The binder covers a largely helical surface in the C-terminal part of a putative ribosomal protein S14p/S29e from Prochlorococcus. Methionines, valines, alanines and tyrosines line this surface, with charged residues among them and a lysine-bearing tail at one end. The binder, an 81-residue minibinder, meets it with its second and third helices and the loop between them.

Target sequence: MSKRATKQETELRVAHAAELVAEGQAYSSITTHVAVKYNISRRRAREITSKAYLLLKDDIEEGDLNRPEMTAKLVCTLENAMYRAMREKQYSAVATNAKVLMKLVGLEAKVKN

Starting binder sequence: MTLEEIIKELEEIAKKKKGEEKELFEVLIELGKENVEEIEGKKDKEIKYLLAKSFKIIIKLLDMISGELGEPIEFIDKYLE

This is the structural model for those sequences.
Amino acid sequence: MSKRATKQETELRVAHAAELVAEGQAYSSITTHVAVKYNISRRRAREITSKAYLLLKDDIEEGDLNRPEMTAKLVCTLENAMYRAMREKQYSAVATNAKVLMKLVGLEAKVKN
Amino acid sequence: MTLEEIIKELEEIAKKKKGEEKELFEVLIELGKENVEEIEGKKDKEIKYLLAKSFKIIIKLLDMISGELGEPIEFIDKYLE
Repeated sequence: MSKRATKQETELRVAHAAELVAEGQAYSSITTHVAVKYNISRRRAREITSKAYLLLKDDIEEGDLNRPEMTAKLVCTLENAMYRAMREKQYSAVATNAKVLMKLVGLEAKVKN
Repeated sequence: MTLEEIIKELEEIAKKKKGEEKELFEVLIELGKENVEEIEGKKDKEIKYLLAKSFKIIIKLLDMISGELGEPIEFIDKYLE
């Protein structure tokens, strides 16, 4: 039943897991969600989730924000999360996510200039 | 209008806010100031675009509280074009 995912399919799943990481979900919750959503083993879901953490770590700390698709997706995810938090009047969540946005953008700016 | 004039307008609006709305307004204004300084210090057009887009997000959040920032948002949209 399980067909090995293509390289592109795996990258999309990693990007989705990265969104969940950026939203602040716990590692085990992300792993479970990924396993169920994509109908894959828990071991493979952990591999995808771990790659998502490494992707975000590399983009933030080492400045490899030359992956514009992922950066744009993270910015949009943060933007939507902040709009939802604002509508719910969760002002501390808005402030926290705005600071994360500025760190993401600041790391990108540091790498390129 | 300039990005710095937008910041000054935000500071005046913040003086009229109270409680948690004022606290959020002040945090977002400080982040916006840093954003504007970086925009003016960069040469790379793609980075300036990203910074300006981030500043727009900040202004839109503040507009959800105040409702007074339509003209600043339109200015930033033209800047991004």

All structures and binding effects here are model predictions, and experiments might show something different. Each step changes the parent, meaning the best design so far, and is compared with it. Changes are always in the binder, and every residue mentioned from P68 upward is the target's.

Problem: The binder's L28, on helix 2, just grazes the target's A98, while E46, on helix 3, forms a salt bridge with K112. What does L28E+E46A do?

Solution: The variant ranks far lower and has no reliable binding pose, so the starting design remains the parent. Placing a carboxylate beside a nonpolar patch could be costly, as could removing the partner of K112, and this step cannot separate the two.

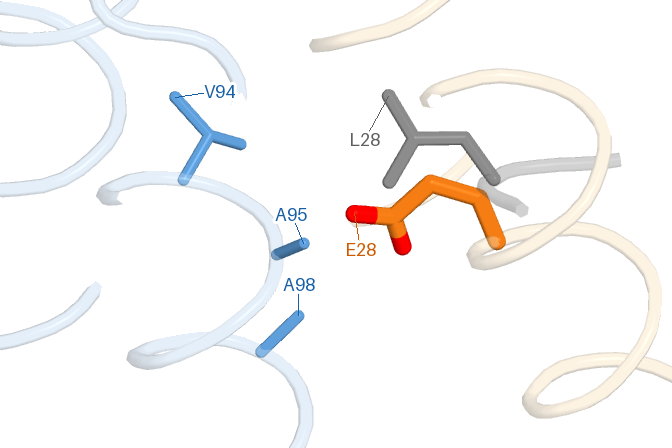
L28E near the target's V94, A95 and A98, with the old side chain gray, the new one orange and target residues blue, as in all the close-ups. Dashes in these pictures mark polar contacts in a single prediction; only those that persist from model to model count as bonds in the text.

Problem: N35 on helix 2 rests against the target's M102, and S54 on helix 3 only brushes L101 and V105. How does N35A+S54T fare?

Solution: It comes out ahead in the prediction and becomes the parent. A35 still contacts M102, and T54 now sits against L101. Trading an amide for a methyl and adding a methyl to serine may both suit this greasy surface, though the credit belongs to the pair.

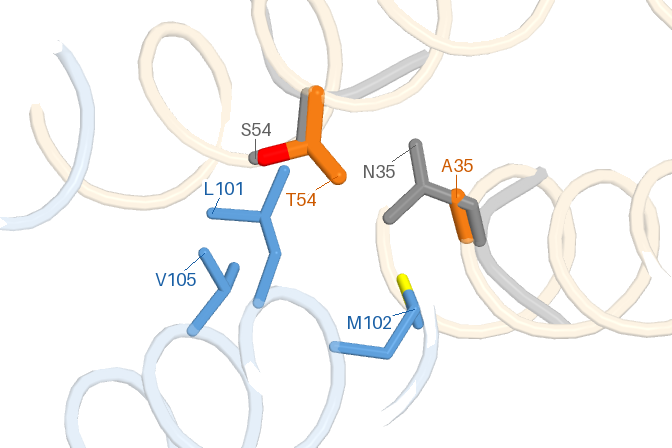
S54T and N35A with the target's L101, M102 and V105.

Problem: On helix 3, L61 nestles among the target's M82, Y83, M86 and V94, and M64 leans on M86. What follows from L61A+M64I?

Solution: The modelled interaction gets much weaker, with no dependable pose, and the pair is dropped. Alanine is probably too short to fill the space leucine occupies, and the branched isoleucine may fit less easily than a flexible methionine.

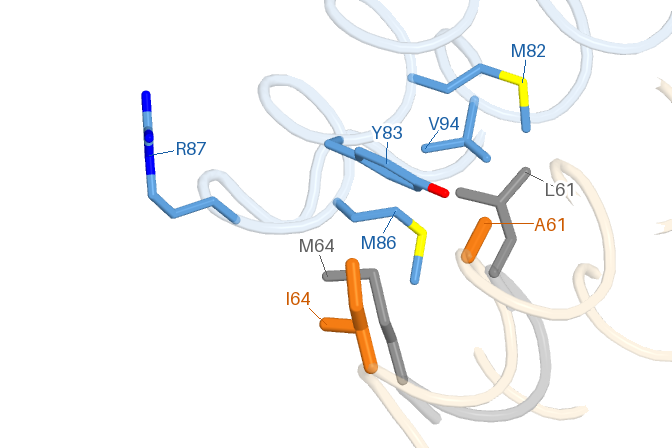
L61A and M64I beside the target's M82, Y83, M86, R87 and V94.

Problem: The binder's K60 lies along the target's Y83 and hydrogen-bonds to it, one turn from the contact between M64 and M86. What is the effect of K60M+M64D?

Solution: This is expected to hurt badly, and the parent stays. The model cannot place the variant with confidence. Methionine cannot replace lysine's hydrogen bond, and aspartate brings a short, charged side chain to a nonpolar contact, so both may contribute.

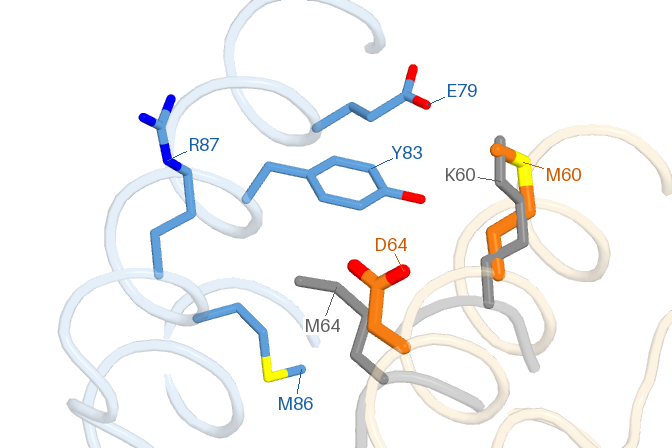
M64D and K60M near the target's E79, Y83, M86 and R87.

Problem: L31 on helix 2 covers the target's A98, K99 and M102, and T54 touches L101. Where does L31M+T54S rank?

Solution: It ranks lower and is set aside. M31 and S54 keep the same partners, but the binder's A35 loses its contact with M102. The contacts explain little here, although the result fits the idea that threonine's extra methyl is useful at 54.

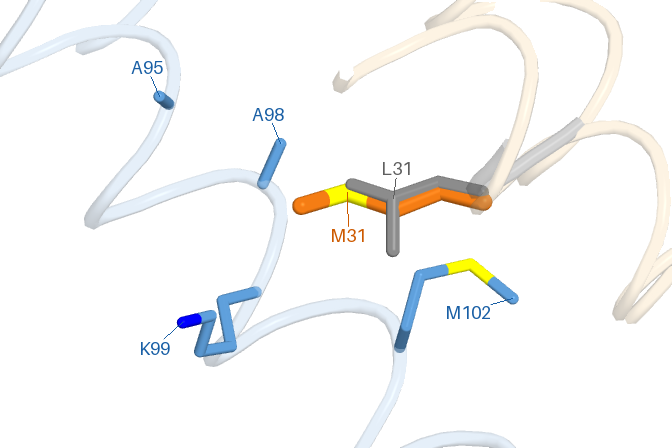
L31M with the target's A95, A98, K99 and M102.

Problem: E21 on helix 2 lies against the target's Y91, and L51 on helix 3 against V105. What happens with E21Y+L51M?

Solution: The variant falls far behind in the prediction and is discarded. With no trustworthy pose, the cause is uncertain. A second tyrosine may crowd Y91, or methionine may match the surface around V105 less well than leucine.

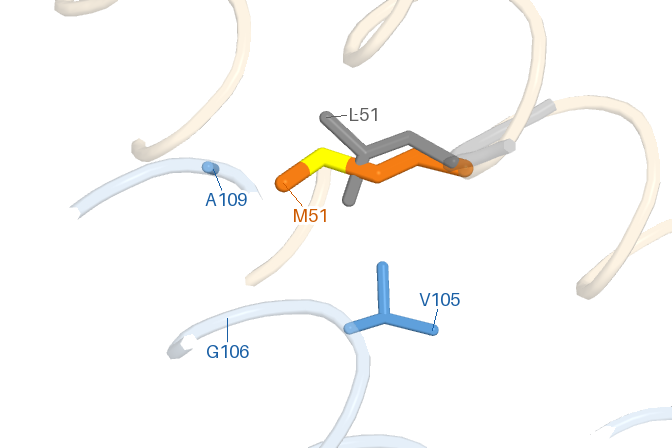
L51M, laid onto the parent's pose, near the target's V105, G106 and A109.

Problem: On helix 3, I47 contacts the target's E108, A109 and K112, while I58 now scarcely reaches M102. What does I47V+I58L bring?

Solution: The predicted interaction is about the same, so the parent is retained. The shorter V47 keeps A109 and K112 but lets go of E108, and L58 merely grazes A98. Both positions appear to tolerate these modest swaps between aliphatic side chains.

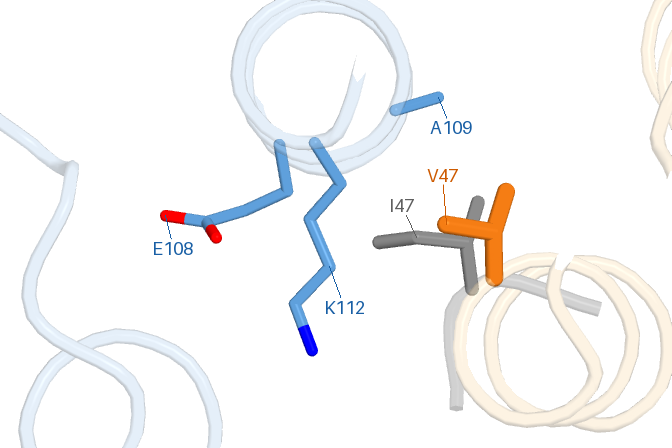
I47V beside the target's E108, A109 and K112.

Problem: The binder's E34, on helix 2, has only a glancing contact with the target's M102, and E46 pairs with K112. How does E34L+E46Q compare?

Solution: It ranks much lower and is not kept. L34 lies against K110, while Q46 has no salt bridge and only skims P68. The binder's E38 gains L107 and a salt bridge to K110, and L51 also reaches L107, but A35 loses M102 and I47 loses E108 and A109. This suggests a shift in docking whose new contacts do not make up for the old, and either change could be behind it.

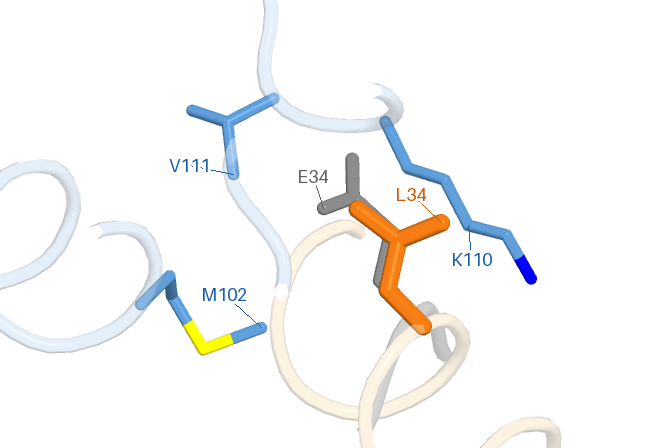
E34L with the target's M102, K110 and V111.

Problem: The binder's K60 has both side-chain packing and a hydrogen bond with the target's Y83. What does K60M do alone?

Solution: The modelled interaction gets weaker, and lysine stays. M60 still lies against Y83, but the hydrogen bond is gone, so lysine's charged tip probably adds something that packing cannot. The drop is smaller than with K60M+M64D, suggesting that the aspartate does harm of its own in that pair.

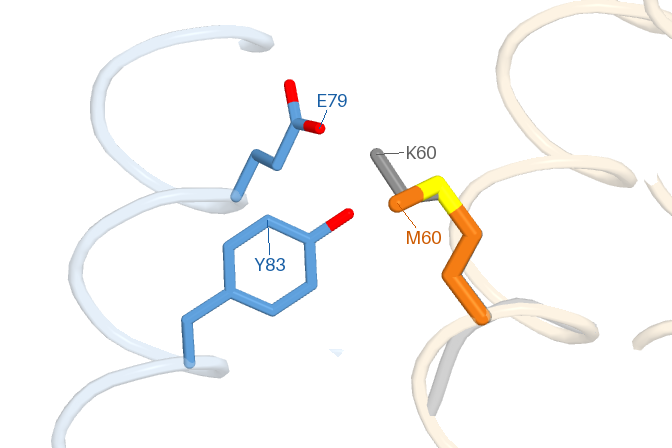
K60M near the target's E79 and Y83.

Problem: On helix 2, E20 touches the target's Y91, and L24 sits among M86, Y91, V94 and A95. What comes of E20M+L24F?

Solution: The pair is expected to hurt and is left behind. Both new residues keep their predecessors' partners. Elsewhere the binder's L28 gains A95, K53 gains V75 and T54 gains M102, but E46 loses its salt bridge to K112 and L50 leaves V105 and E108. The bulkier phenylalanine may tilt the binder, loosening the far end of the interface.

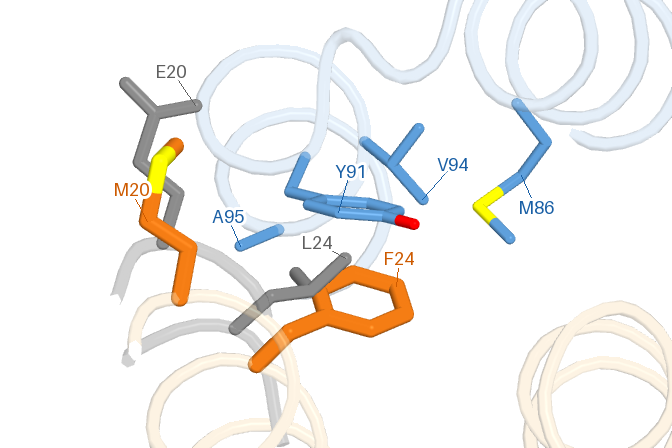
L24F and E20M with the target's M86, Y91, V94 and A95.

Problem: The binder's L31 spans the target's A98, K99 and M102, and L50 on helix 3 contacts V105 and E108. What is predicted for L31V+L50I?

Solution: It ranks level with the parent, which stays in place. V31 gives up K99 and I50 gives up E108, while the binder's V27 picks up A95 and E34 picks up M102. The gains may roughly offset the reach lost with these beta-branched side chains.

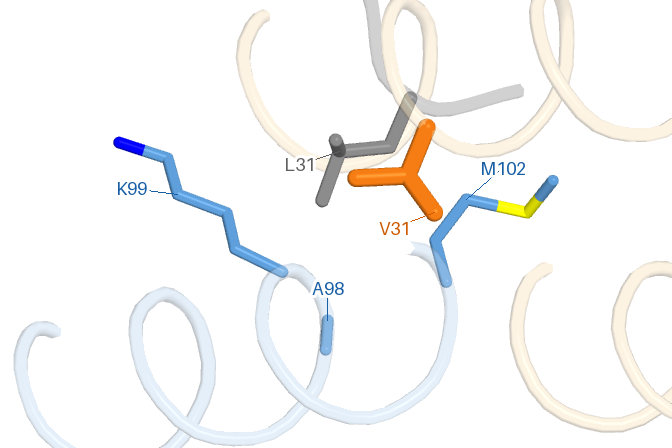
L31V beside the target's A98, K99 and M102.

Problem: E38, on the binder's helix 2, has no lasting contact with the target. What does E38F do?

Solution: The modelled interaction gets stronger, and this variant becomes the parent. F38 lies across the target's M102, G106, A109 and K110. Glycine and alanine leave a shallow, nonpolar stretch of helix that a ring can plausibly cover better than a carboxylate. The binder's K42 also gains hydrogen bonds to the backbone of A109 and K112, and E34 settles against M102, though L50 loses E108.

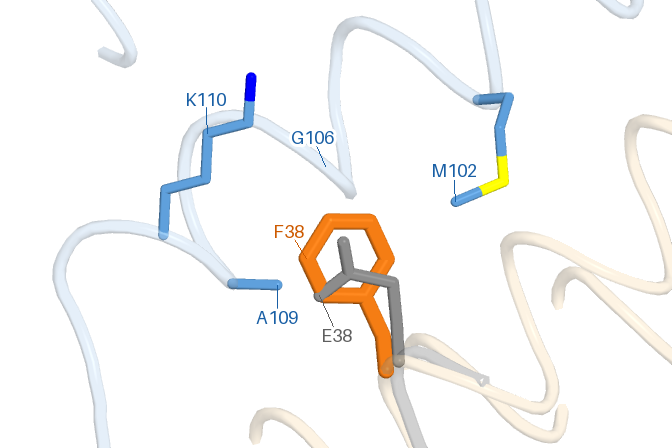
E38F with the target's M102, G106, A109 and K110.

Problem: In this parent, E20 rests on the target's Y91 and E34 on M102. How does E20Q+E34F turn out?

Solution: It comes out far behind in the prediction, without a credible pose, and both glutamates stay. Another ring one turn from F38 may crowd the area around M102. Each change also removes a negative charge, which could matter against a target rich in lysine and arginine.

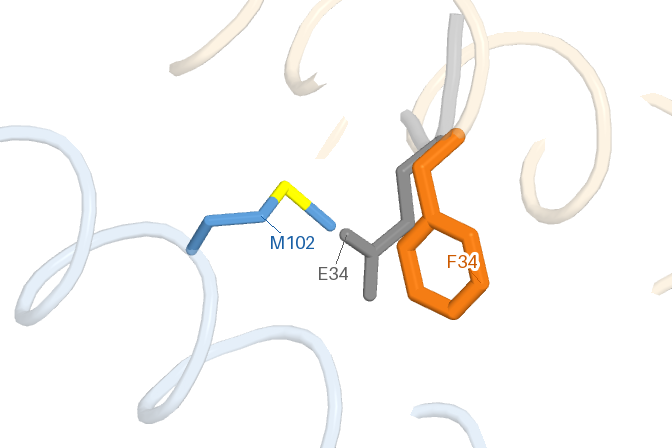
E34F, laid onto the parent's pose, beside the target's M102.

Problem: The binder's E46 now makes only slight contact with the target's K112, and L50 touches T71 and V105. Where does E46R+L50I land?

Solution: It ranks lower, so the parent is unchanged. R46 just brushes P68, and I50 makes only faint contact with P68, T71, V75 and V105. The binder's K42 and D44 lose hydrogen bonds to the backbone of K112 and N113, and L51 loses A109. Since L50I is also part of an earlier neutral pair, suspicion leans toward arginine, which may repel K112 and unsettle the target's tail.

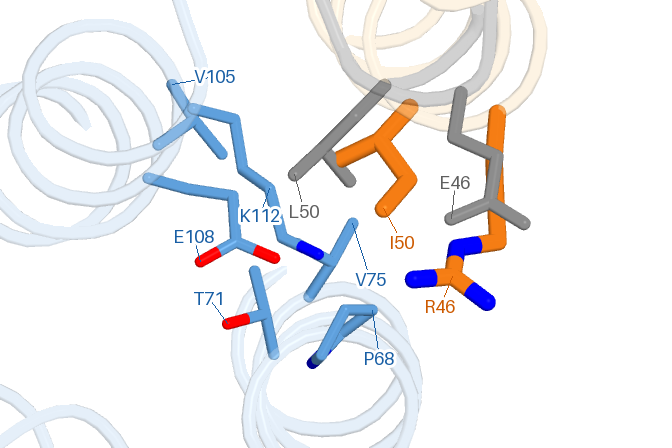
L50I and E46R near the target's P68, T71, V75, V105, E108 and K112.

Problem: K60 hydrogen-bonds to the target's Y83, and its neighbor L61 contacts M82, Y83, M86 and V94. What is the result of K60M+L61S?

Solution: The modelled interaction gets far weaker, no convincing pose emerges, and the pair is dropped. K60M alone costs less in an earlier parent, so a small, polar serine in this hydrophobic cluster likely adds to the damage.

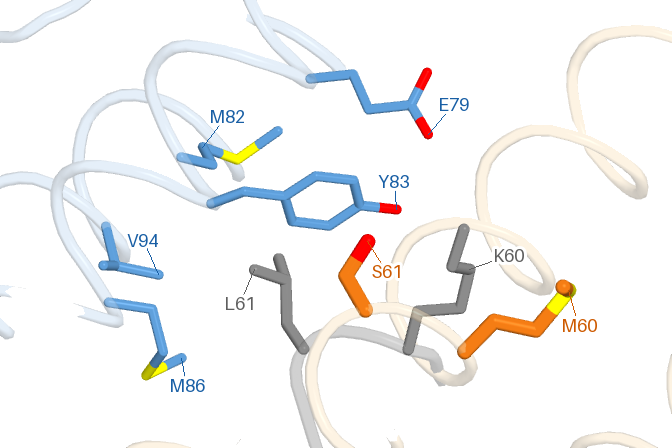
L61S and K60M, laid onto the parent's pose, with the target's E79, M82, Y83, M86 and V94.

Problem: On helix 2, L31 meets the target's A98, K99 and M102, and F38 covers M102, G106, A109 and K110. What about L31Y+F38M?

Solution: The pair is expected to help and is carried forward. Y31 keeps leucine's partners, while M38 only lightly touches M102, V105, G106 and A109. The binder's L50 regains E108, but E34 and A35 lose M102 and L51 loses A109. The contacts do not readily explain the gain. Tyrosine may offer a broader face to M102 and the stem of K99, but neither change is tested alone.

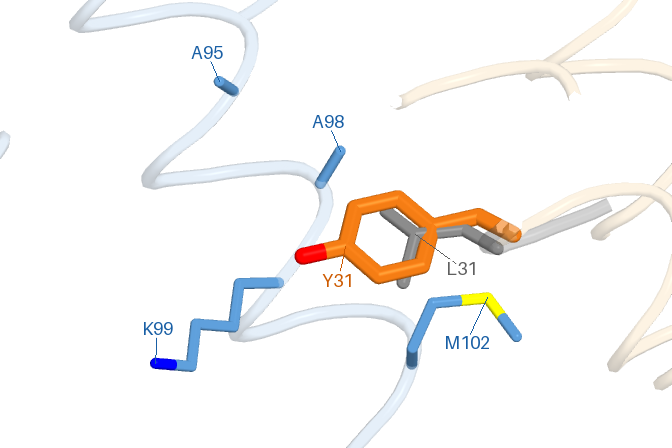
L31Y beside the target's A95, A98, K99 and M102.

Problem: The binder's A35 is now only just within reach of the target's M102. How does A35F fare?

Solution: It ranks far lower, and alanine stays. F35 does reach M102 and V105, while E34 regains M102 and L51 regains A109. However, K43 loses its backbone hydrogen bond with the target's N113, and L61 loses V94. The ring probably acts as a wedge, adding local contact while disturbing both ends of the interface.

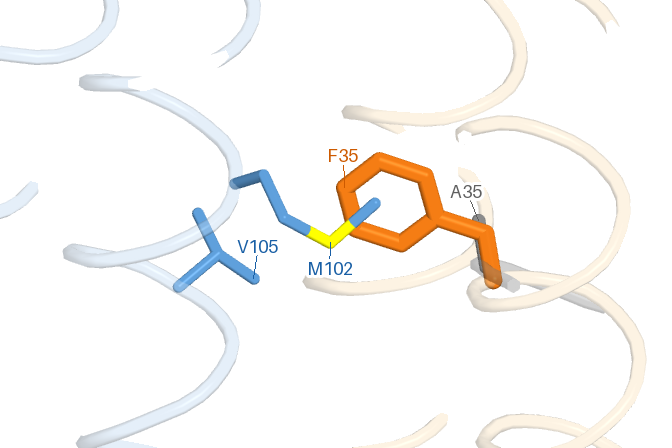
A35F with the target's M102 and V105.

The best design overall is the one from step 16, which carries L31Y+N35A+E38M+S54T relative to the start. It ranks far higher than the starting design, and its interface is predicted with confidence.

Final binder sequence: MTLEEIIKELEEIAKKKKGEEKELFEVLIEYGKEAVEMIEGKKDKEIKYLLAKTFKIIIKLLDMISGELGEPIEFIDKYLE

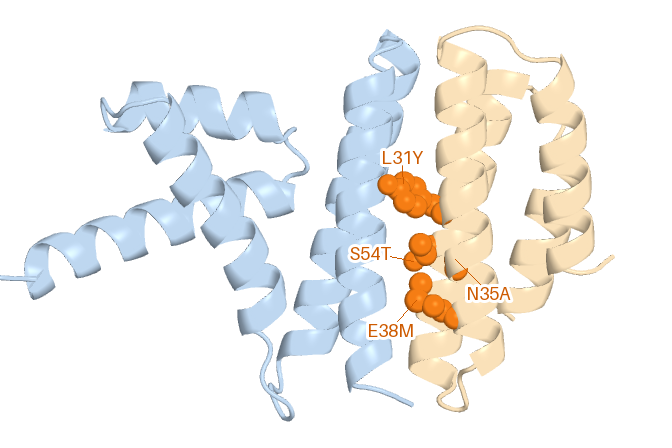
The final complex, with the target pale blue, the binder pale orange and the side chains that differ from the start as orange spheres.

Against this target, the predictions favor a well-fitted hydrophobic core. At one end, the binder's L24, L61, M64 and I65 gather around the target's M86, with L24 and L61 also reaching V94. In the middle, they favor tyrosine at 31 over A98, K99 and M102, in combination with methionine at 38, and a small residue at 35 together with threonine at 54. Aliphatic side chains at 47, 50, 51 and 57 cover the stretch from L101 to A109. At 38, phenylalanine is predicted to do better than glutamate, and the final methionine keeps the position nonpolar.

Around that core, the predictions favor keeping the polar residues: E20 and E21 at the target's Y91, E46 opposite K112, and the loop from K42 to D44 hydrogen-bonded to the backbone of the target's tail. They prefer lysine to methionine at 60, although its hydrogen bond to Y83 is absent from the final model. They argue most directly against a large ring at 35. Less certainly, because the evidence comes from paired changes, they disfavor small or polar residues at 61, acidic ones at 28 or 64, hydrophobic replacements at 34, extra bulk at 24 and loss of the negative charge at 46.